The starting design is a 92-residue minibinder against a tautomerase-like protein from Pseudonocardia, shown here as a sequence that may be one domain of it.

Target: MGADPVMVVVRVKAPADVDPYTLEAELTRAICARPMTAELVLLPSWRRRSEGGLRRHDFVALLCAARTRSPSELTRAAEKIMGKAVRKRFGVAASAKVRPARSPEEIDAFWCSLRGTPCRL

Starting binder: HKYEIPSDKFIEALALMASKGGKEQLIRILKNLQLNAHIKLKDKEVLKEVDAKVKEYIEKVKKVSSKKGKYRVVKEFLKELRKLYEKEARLN

Predicted starting complex, target first:
Amino acid sequence: MGADPVMVVVRVKAPADVDPYTLEAELTRAICARPMTAELVLLPSWRRRSEGGLRRHDFVALLCAARTRSPSELTRAAEKIMGKAVRKRFGVAASAKVRPARSPEEIDAFWCSLRGTPCRL
Amino acid sequence: HKYEIPSDKFIEALALMASKGGKEQLIRILKNLQLNAHIKLKDKEVLKEVDAKVKEYIEKVKKVSSKKGKYRVVKEFLKELRKLYEKEARLN
């Protein structure tokens, strides 16, 4: 049995031509390959506009680790792992920021945004 | 390689979060969980079972429309996935 999951918001800046599903897979590989990693599920956000050739992607993730860690320790570890991965793959201007969700309402806002967009059938 | 078997708290949290999304997002969650399993598990027969369960549940997601239905489908899938994680742990 693992520790309690930590729900986090992940913000990634990457070159505008990077497919968000490719980005999600790279982050998942980076987290899941580490001995101090948590089980992670990334949910893409595609509505962000480019800024200076970089596009912002927001994800919601659940982090969990085999050993008990504080939410802040787990969050910082995930940020370092993801940041290193995106810079290595997409260049030094790419970045990842990870923080705990501020409230359940913030997570709901992310999901409402996603539900409103994929109406294209 | 060490890995965590999904806890009840993780399963409930993810199913609740997923229930608020659209079908496209749910299918992506299943695919990401499949990727997680292929990174963590090594037994080829267990991984074939994971792939089969993912395919099965993608079809179930396509048929569901309510929040409650989405919650149930994702929760059921995660419980099945946990059984496969437990099976691999027993075999190795």

The binder rests on the target mainly through its first two helices. Helix 1 sets F10, A13 and L14 against the target's strand residue L62, and M17 against its M7, I107 and W111. Helix 2 runs along a target helix bearing A25, T28, R29 and C32, and reaches the target loop at L40 and V41. Binder K9, K20, R28 and K40 form salt bridges with target D4, D108, E24 and E39, respectively.

All structures here, and every gain, loss or tie, are estimated by computation rather than measured. Each variant changes the incumbent, the best binder so far, and is carried forward only if it outranks it. Residues belong to the binder unless marked as the target's.

## Variant 1

What does F10S/L35M do to the starting design?

Prediction: The modelled interface deteriorates. F10 in helix 1 packs against target L62, whereas serine only grazes target P5, L62 and C64. In helix 2, M35 keeps leucine's contacts with target A25 and T28, and N32 gains a hydrogen bond to target E24. Losing the ring's hydrophobic surface is the likelier cost.

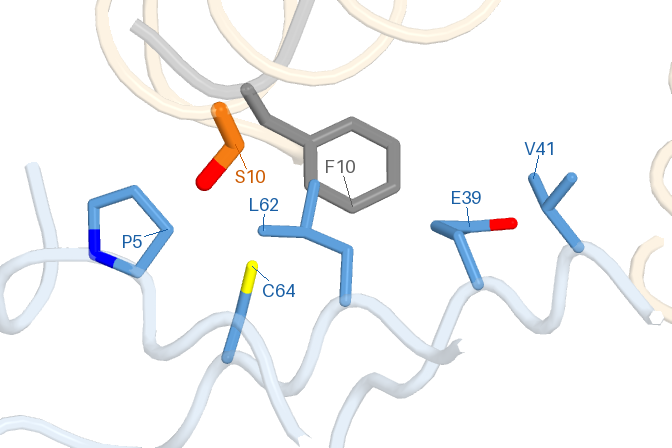
F10S beside target P5, L62 and C64, with the old side chain gray, the new one orange and target residues blue. Only one of the repeated predictions is pictured each time, with dashes for its possible hydrogen bonds; some don't hold up in repeat predictions, and the text doesn't count them.

## Variant 2

How does E4D/R28E fare?

Prediction: It comes out far behind, with no reliable modelled pose. E4, in the opening loop, touches target A65 and hydrogen-bonds to the backbone of target A66; aspartate has less reach. R28 in helix 2 pairs with target E24, so reversing its charge plausibly turns attraction into repulsion.

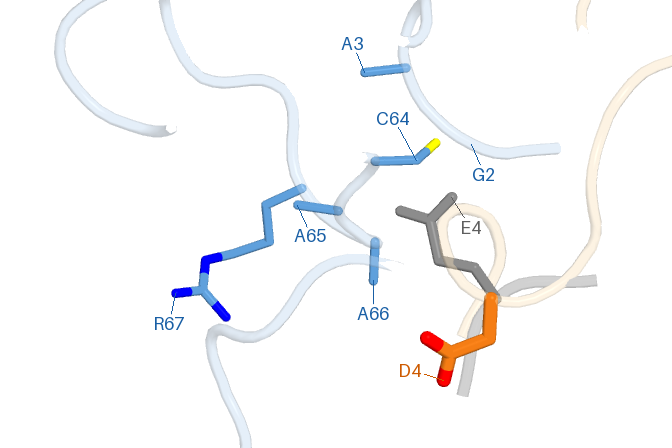
E4D, laid onto the earlier design's pose, near target A65 and A66.

## Variant 3

What follows from L14R/E24A?

Prediction: Computed binding goes down sharply, and the binder's placement becomes uncertain. E24 in helix 2 has no lasting target contact, while L14 in helix 1 lies against target L62. A long, charged arginine probably suits that nonpolar surface poorly.

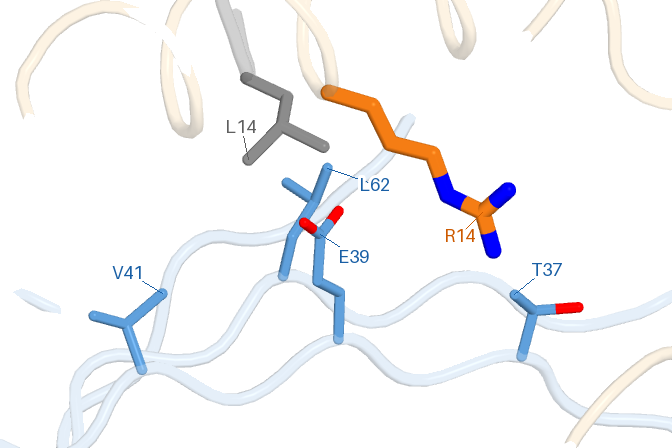
L14R with target V41 and L62.

## Variant 4

Where does N32L/L35M rank?

Prediction: It ranks far lower, and no convincing complex emerges. N32 in helix 2 hydrogen-bonds to target T28 and the backbone of target L40, which leucine's side chain cannot do. Since M35 preserved its contacts in variant 1, suspicion falls mainly on N32L.

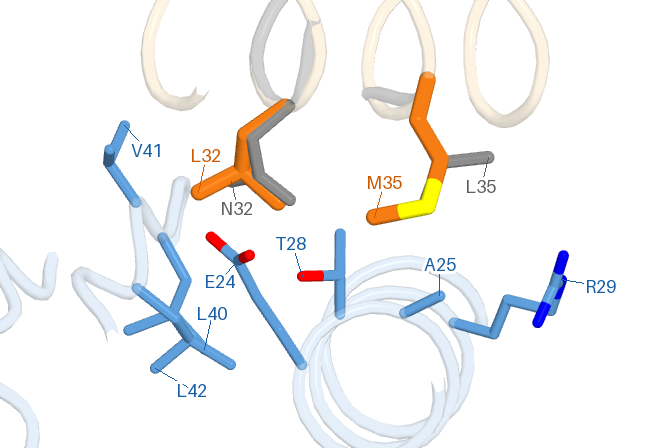
N32L/L35M, laid onto the earlier design's pose, near target A25, T28 and L40.

## Variant 5

What is the effect of E4A/A18G?

Prediction: The variant is expected to bind much more weakly, with no dependable pose. Alanine removes most of the side chain that meets target A65 and A66. A18 only brushes target W111, but glycine may destabilize helix 1. Either change could be responsible.

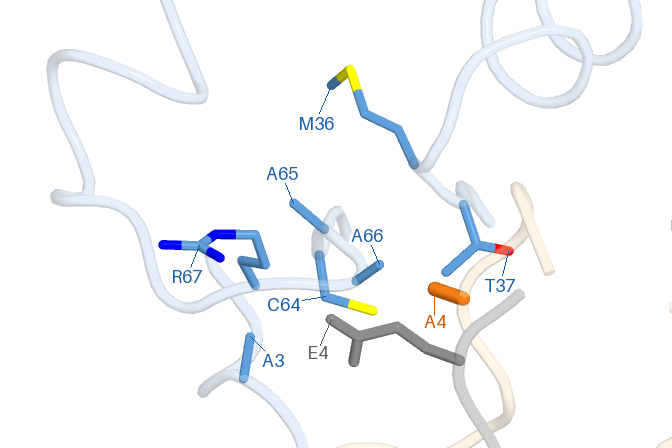
E4A next to target A65 and A66.

## Variant 6

How does G21A/N36Q compare with the incumbent?

Prediction: The modelled interface improves, and this variant becomes the incumbent. In the loop after helix 1, alanine's methyl group turns a glancing contact with target W111 into packing. In helix 2, N36 only skims the target, whereas the longer Q36 rests on target T28 and C32 and hydrogen-bonds to the backbone of target L40. Both changes appear to close gaps, so neither can take sole credit.

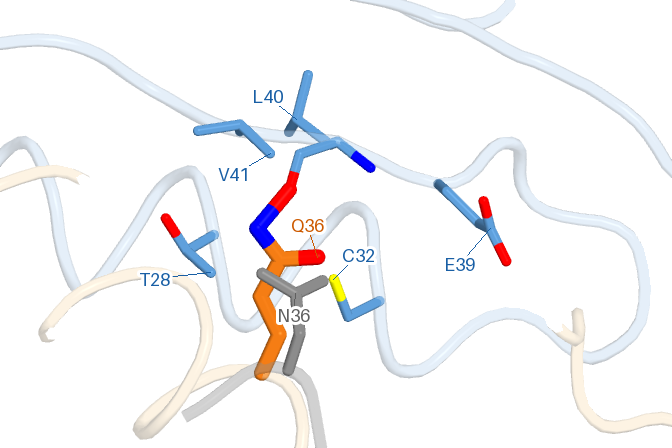
N36Q among target T28, C32 and L40.

## Variant 7

What happens with L14T/N32Y?

Prediction: The result falls far below the new incumbent, without a credible docking position. L14 now packs against target V41, and threonine offers less hydrophobic surface. Tyrosine can form hydrogen bonds, but is probably too long to reproduce the one from N32 to target T28.

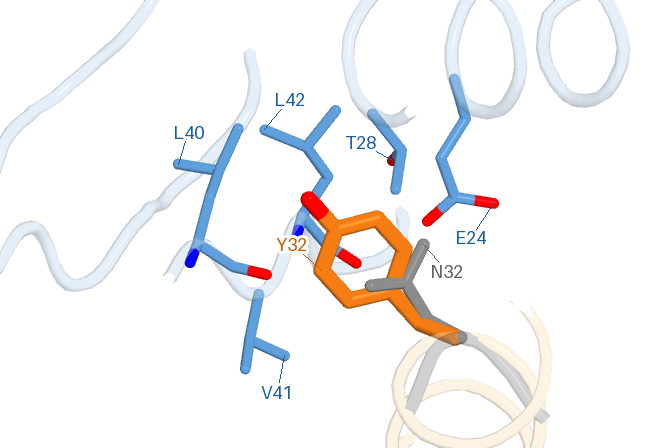
N32Y, laid onto the earlier design's pose, near target T28 and L40.

## Variant 8

How does the model respond to E4W/A21K?

Prediction: Computed binding drops steeply, leaving the pose unresolved. E4 lies against target E39 and A66, where tryptophan may be too bulky. Lysine brings length and charge to the spot where A21 meets target W111. Their effects cannot be separated.

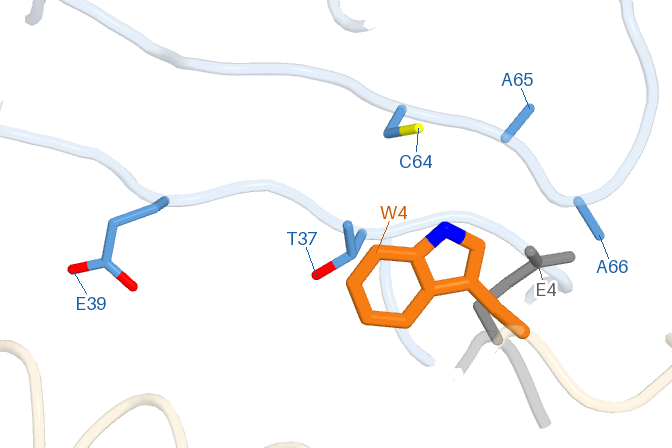
E4W near target E39, A65 and A66.

## Variant 9

What does A21M/Q25I do?

Prediction: The ranking is essentially unchanged, so the incumbent stays. M21 packs on target W111 as alanine does. In helix 2, I25 keeps glutamine's contact with target W111 but loses target L114, while A13 picks up target P5. Position 21 seems to have room for a longer nonpolar side chain, with no net benefit in this pairing.

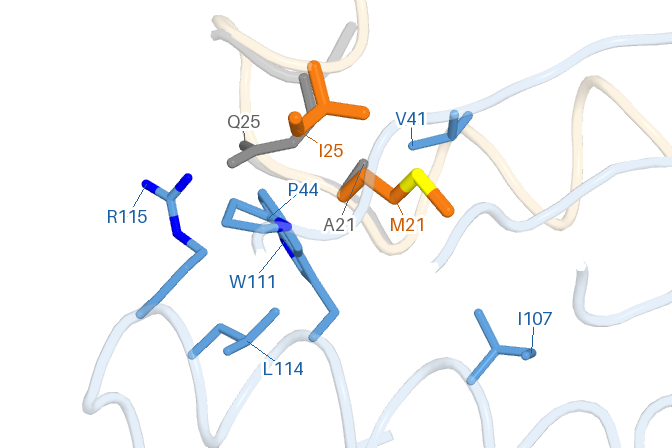
A21M/Q25I around target W111 and L114.

## Variant 10

Where does F10T/Q36A land?

Prediction: It lands behind the incumbent. Threonine makes only faint contact around target L62, where phenylalanine packs. Alanine scarcely reaches target T28 and C32 and loses the hydrogen bond to the backbone of target L40. Both smaller side chains probably leave the interface underfilled.

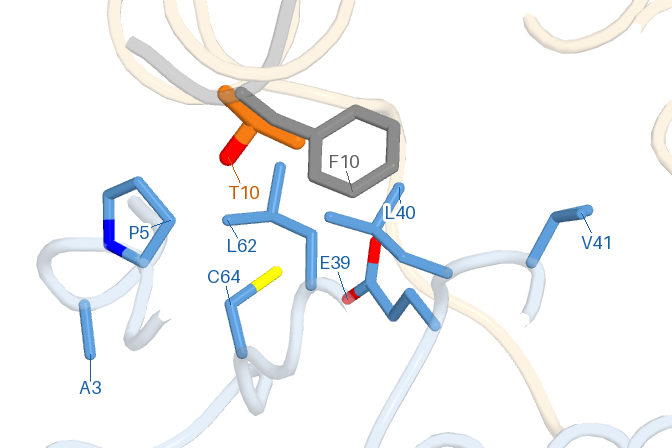
F10T beside target P5, L62 and C64.

## Variant 11

What comes of R28Y/L33P?

Prediction: The modelled interface deteriorates severely, and no firm pose remains. R28 rests against target Y21, and L33 against target V41. Proline lacks the backbone NH that a helix needs and probably distorts helix 2, so this says little about tyrosine at position 28.

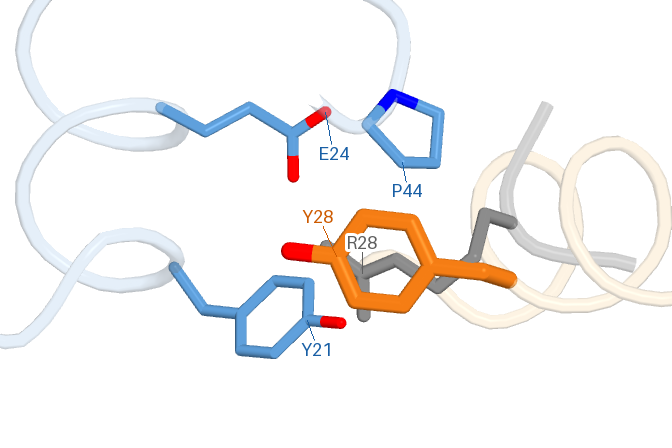
R28Y, laid onto the earlier design's pose, near target Y21 and E24.

## Variant 12

How does K9M/Q36W perform?

Prediction: Much weaker binding is predicted, and the binder cannot be placed reliably. Methionine in helix 1 cannot keep the salt bridge from K9 to target D4. Tryptophan may also crowd the space Q36 occupies between target T28, C32 and L40.

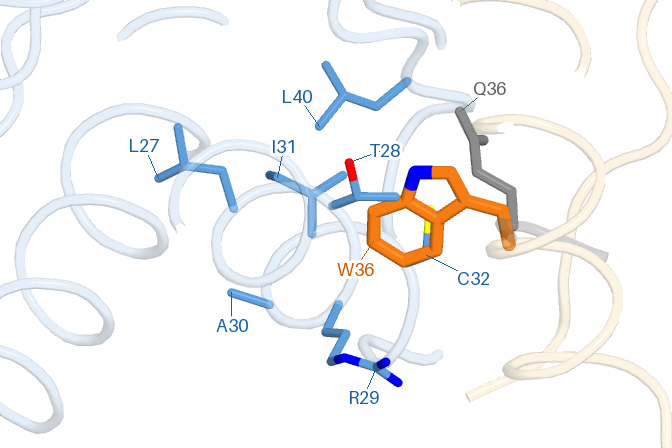
Q36W, laid onto the earlier design's pose, near target T28, C32 and L40.

## Variant 13

What does the model make of N32V/I39R?

Prediction: It ranks the variant far lower and finds no trustworthy arrangement. Valine removes the hydrogen bond to target T28 and is less suited to a helix than many nonpolar residues. I39, further along helix 2, packs on target R29 and C32, so arginine there could bring like charges together.

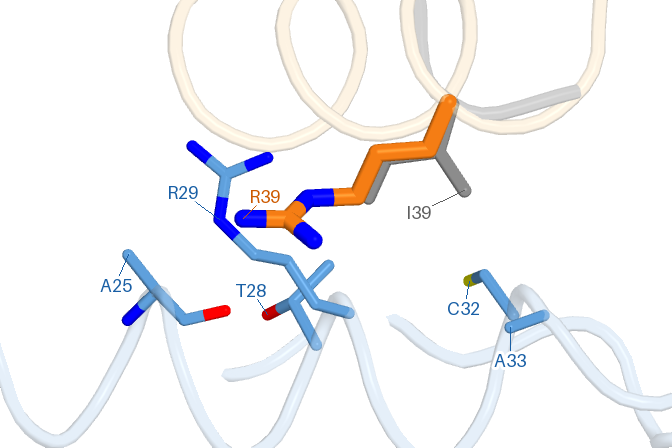
I39R, laid onto the earlier design's pose, near target R29 and C32.

## Variant 14

How does F10Y/K20M measure up?

Prediction: Computed binding goes down. Y10 keeps target L62 and adds target T37 and C64. M20, at the end of helix 1, packs on target W111, but lysine's salt bridge to target D108 and the backbone hydrogen bond to target R115 are gone. Those losses may outweigh the added packing, though tyrosine's hydroxyl could carry its own cost.

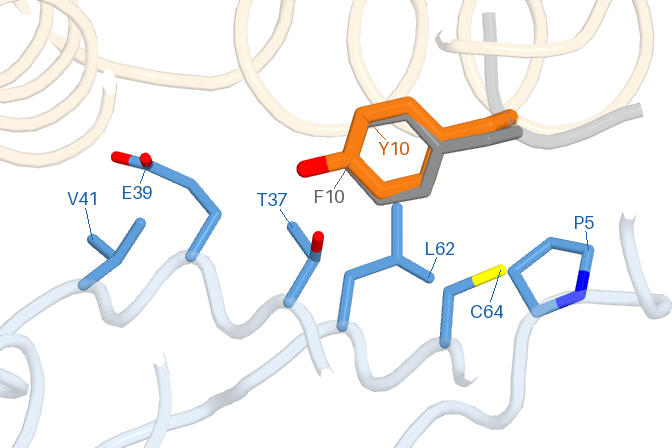
F10Y with target T37, L62 and C64.

## Variant 15

What results from L14Q/Q36K?

Prediction: The variant trails by a wide margin, its pose in doubt. Q14 puts a polar amide where leucine meets target V41. K36 replaces the neutral amide that bonds to the backbone of target L40 with a longer, charged group. Both are plausible mismatches.

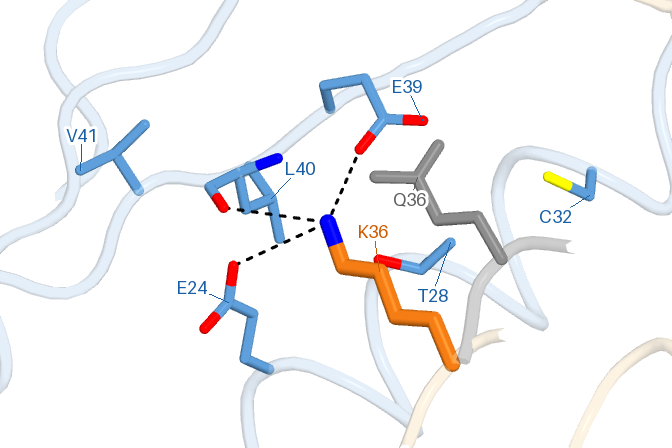
Q36K near target T28, C32 and L40.

## Variant 16

Where does M17Y/Q36F stand?

Prediction: It stands far below the incumbent, with no well-defined complex. The flexible M17 in helix 1 fits among target M7, L43 and W111, where a rigid ring may not. Phenylalanine at position 36 adds bulk and cannot hydrogen-bond to the backbone of target L40.

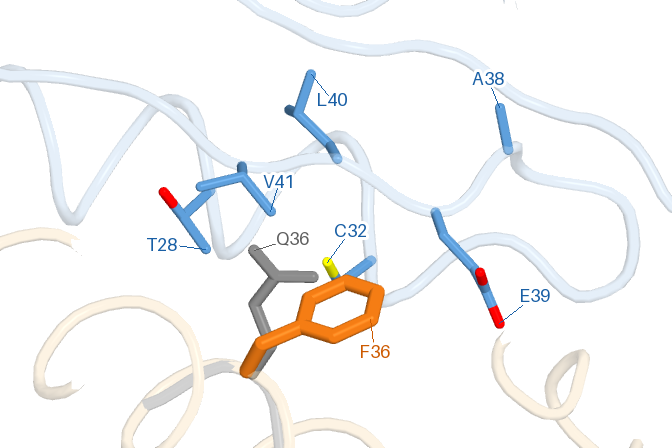
Q36F, laid onto the earlier design's pose, near target T28, C32 and L40.

## Variant 17

What is the outcome of L35H/Q36E?

Prediction: Modelled binding weakens greatly, and the binder has no settled position. Histidine is more polar than the leucine lying on target A25 and T28. Glutamate matches glutamine's shape but lacks its hydrogen-bond donor, and may be unwelcome beside the backbone of target L40.

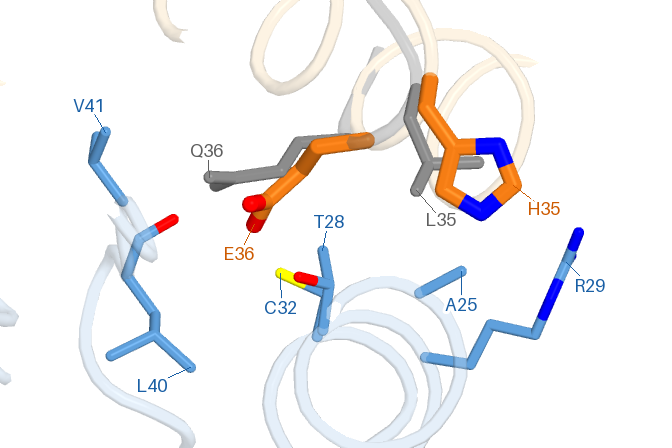
L35H/Q36E, laid onto the earlier design's pose, near target A25, T28 and L40.

## Variant 18

How does E4P/K67V turn out?

Prediction: It is predicted to bind more tightly and becomes the incumbent. P4 packs on target M1, giving up glutamate's contacts with target E39 and A66, including the hydrogen bond. Position 67 in helix 4 has no steady target contact with either side chain. Proline may usefully stiffen the opening loop in a way aspartate, alanine and tryptophan would not, but the contacts alone do not explain the gain, and K67V could contribute indirectly.

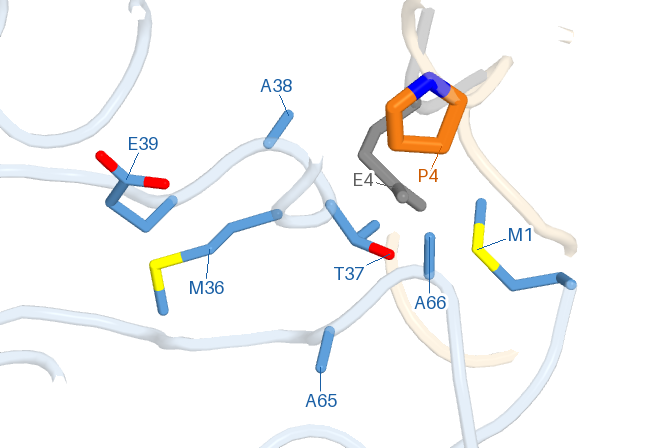
E4P near target M1, E39 and A66.

## Variant 19

What does P6L/K40N do to the incumbent?

Prediction: The two come out about level, and the incumbent is kept. In the opening loop, L6 loses proline's faint contact with target M1. In helix 2, N40 only brushes target C32, on which lysine packs. Elsewhere, P4 gains target C64 and A65 and F10 gains target P5, while K20 loses its backbone hydrogen bond to target R115. These shifts may roughly cancel.

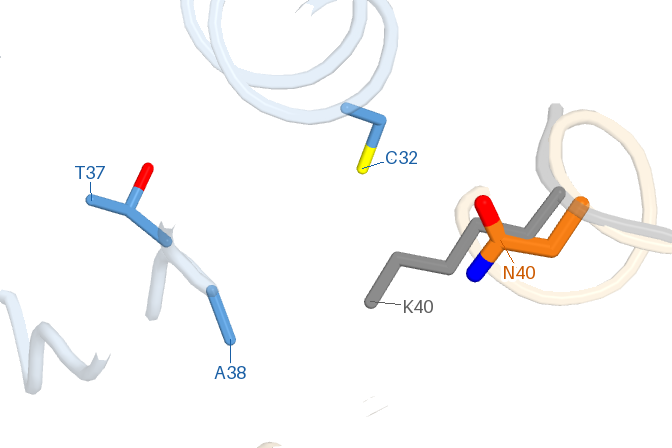
K40N beside target C32.

## The resulting design

The best design overall is variant 18, which carries E4P/G21A/N36Q/K67V. It ranks far higher than the start, and its interface is predicted with confidence.

Final binder: HKYPIPSDKFIEALALMASKAGKEQLIRILKNLQLQAHIKLKDKEVLKEVDAKVKEYIEKVKKVSSVKGKYRVVKEFLKELRKLYEKEARLN

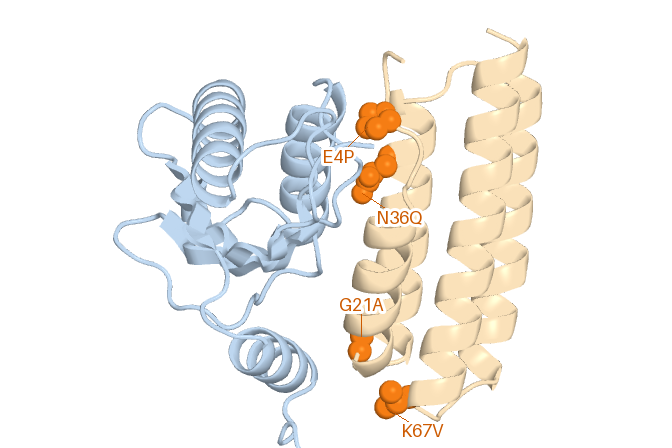
The whole final complex, with the target pale blue, the binder pale orange and the side chains that differ from the start as orange spheres.

## What the target wants

Every variant pairs changes, so preferences at single positions remain inferences.

Along helix 1, the predictions favor hydrophobic side chains: phenylalanine at 10 against target L62, leucine at 14, and flexible methionine at 17 near target M7 and I107. Lysines at 9 and 20 complement target D4 and D108. Target W111 takes nonpolar packing from position 21, where alanine suffices, along with contact from Q25.

Along helix 2, they favor neutral amides beside nonpolar packing. N32 hydrogen-bonds to target T28, and Q36 fits against target T28 and C32, although its bond to target L40 is absent from the final model. L35 and I39 cover the target helix from A25 to C32, and R28 rests on target Y21. In the opening loop, proline at 4 is favored, at least alongside V67.

The predictions argue against small polar residues at 10, polar or charged ones at 14, and replacing the amide at 32 or 36. It also seems best to avoid removing the lysine salt bridges, placing like charges opposite target E24 or R29, and putting glycine or proline within the binding helices.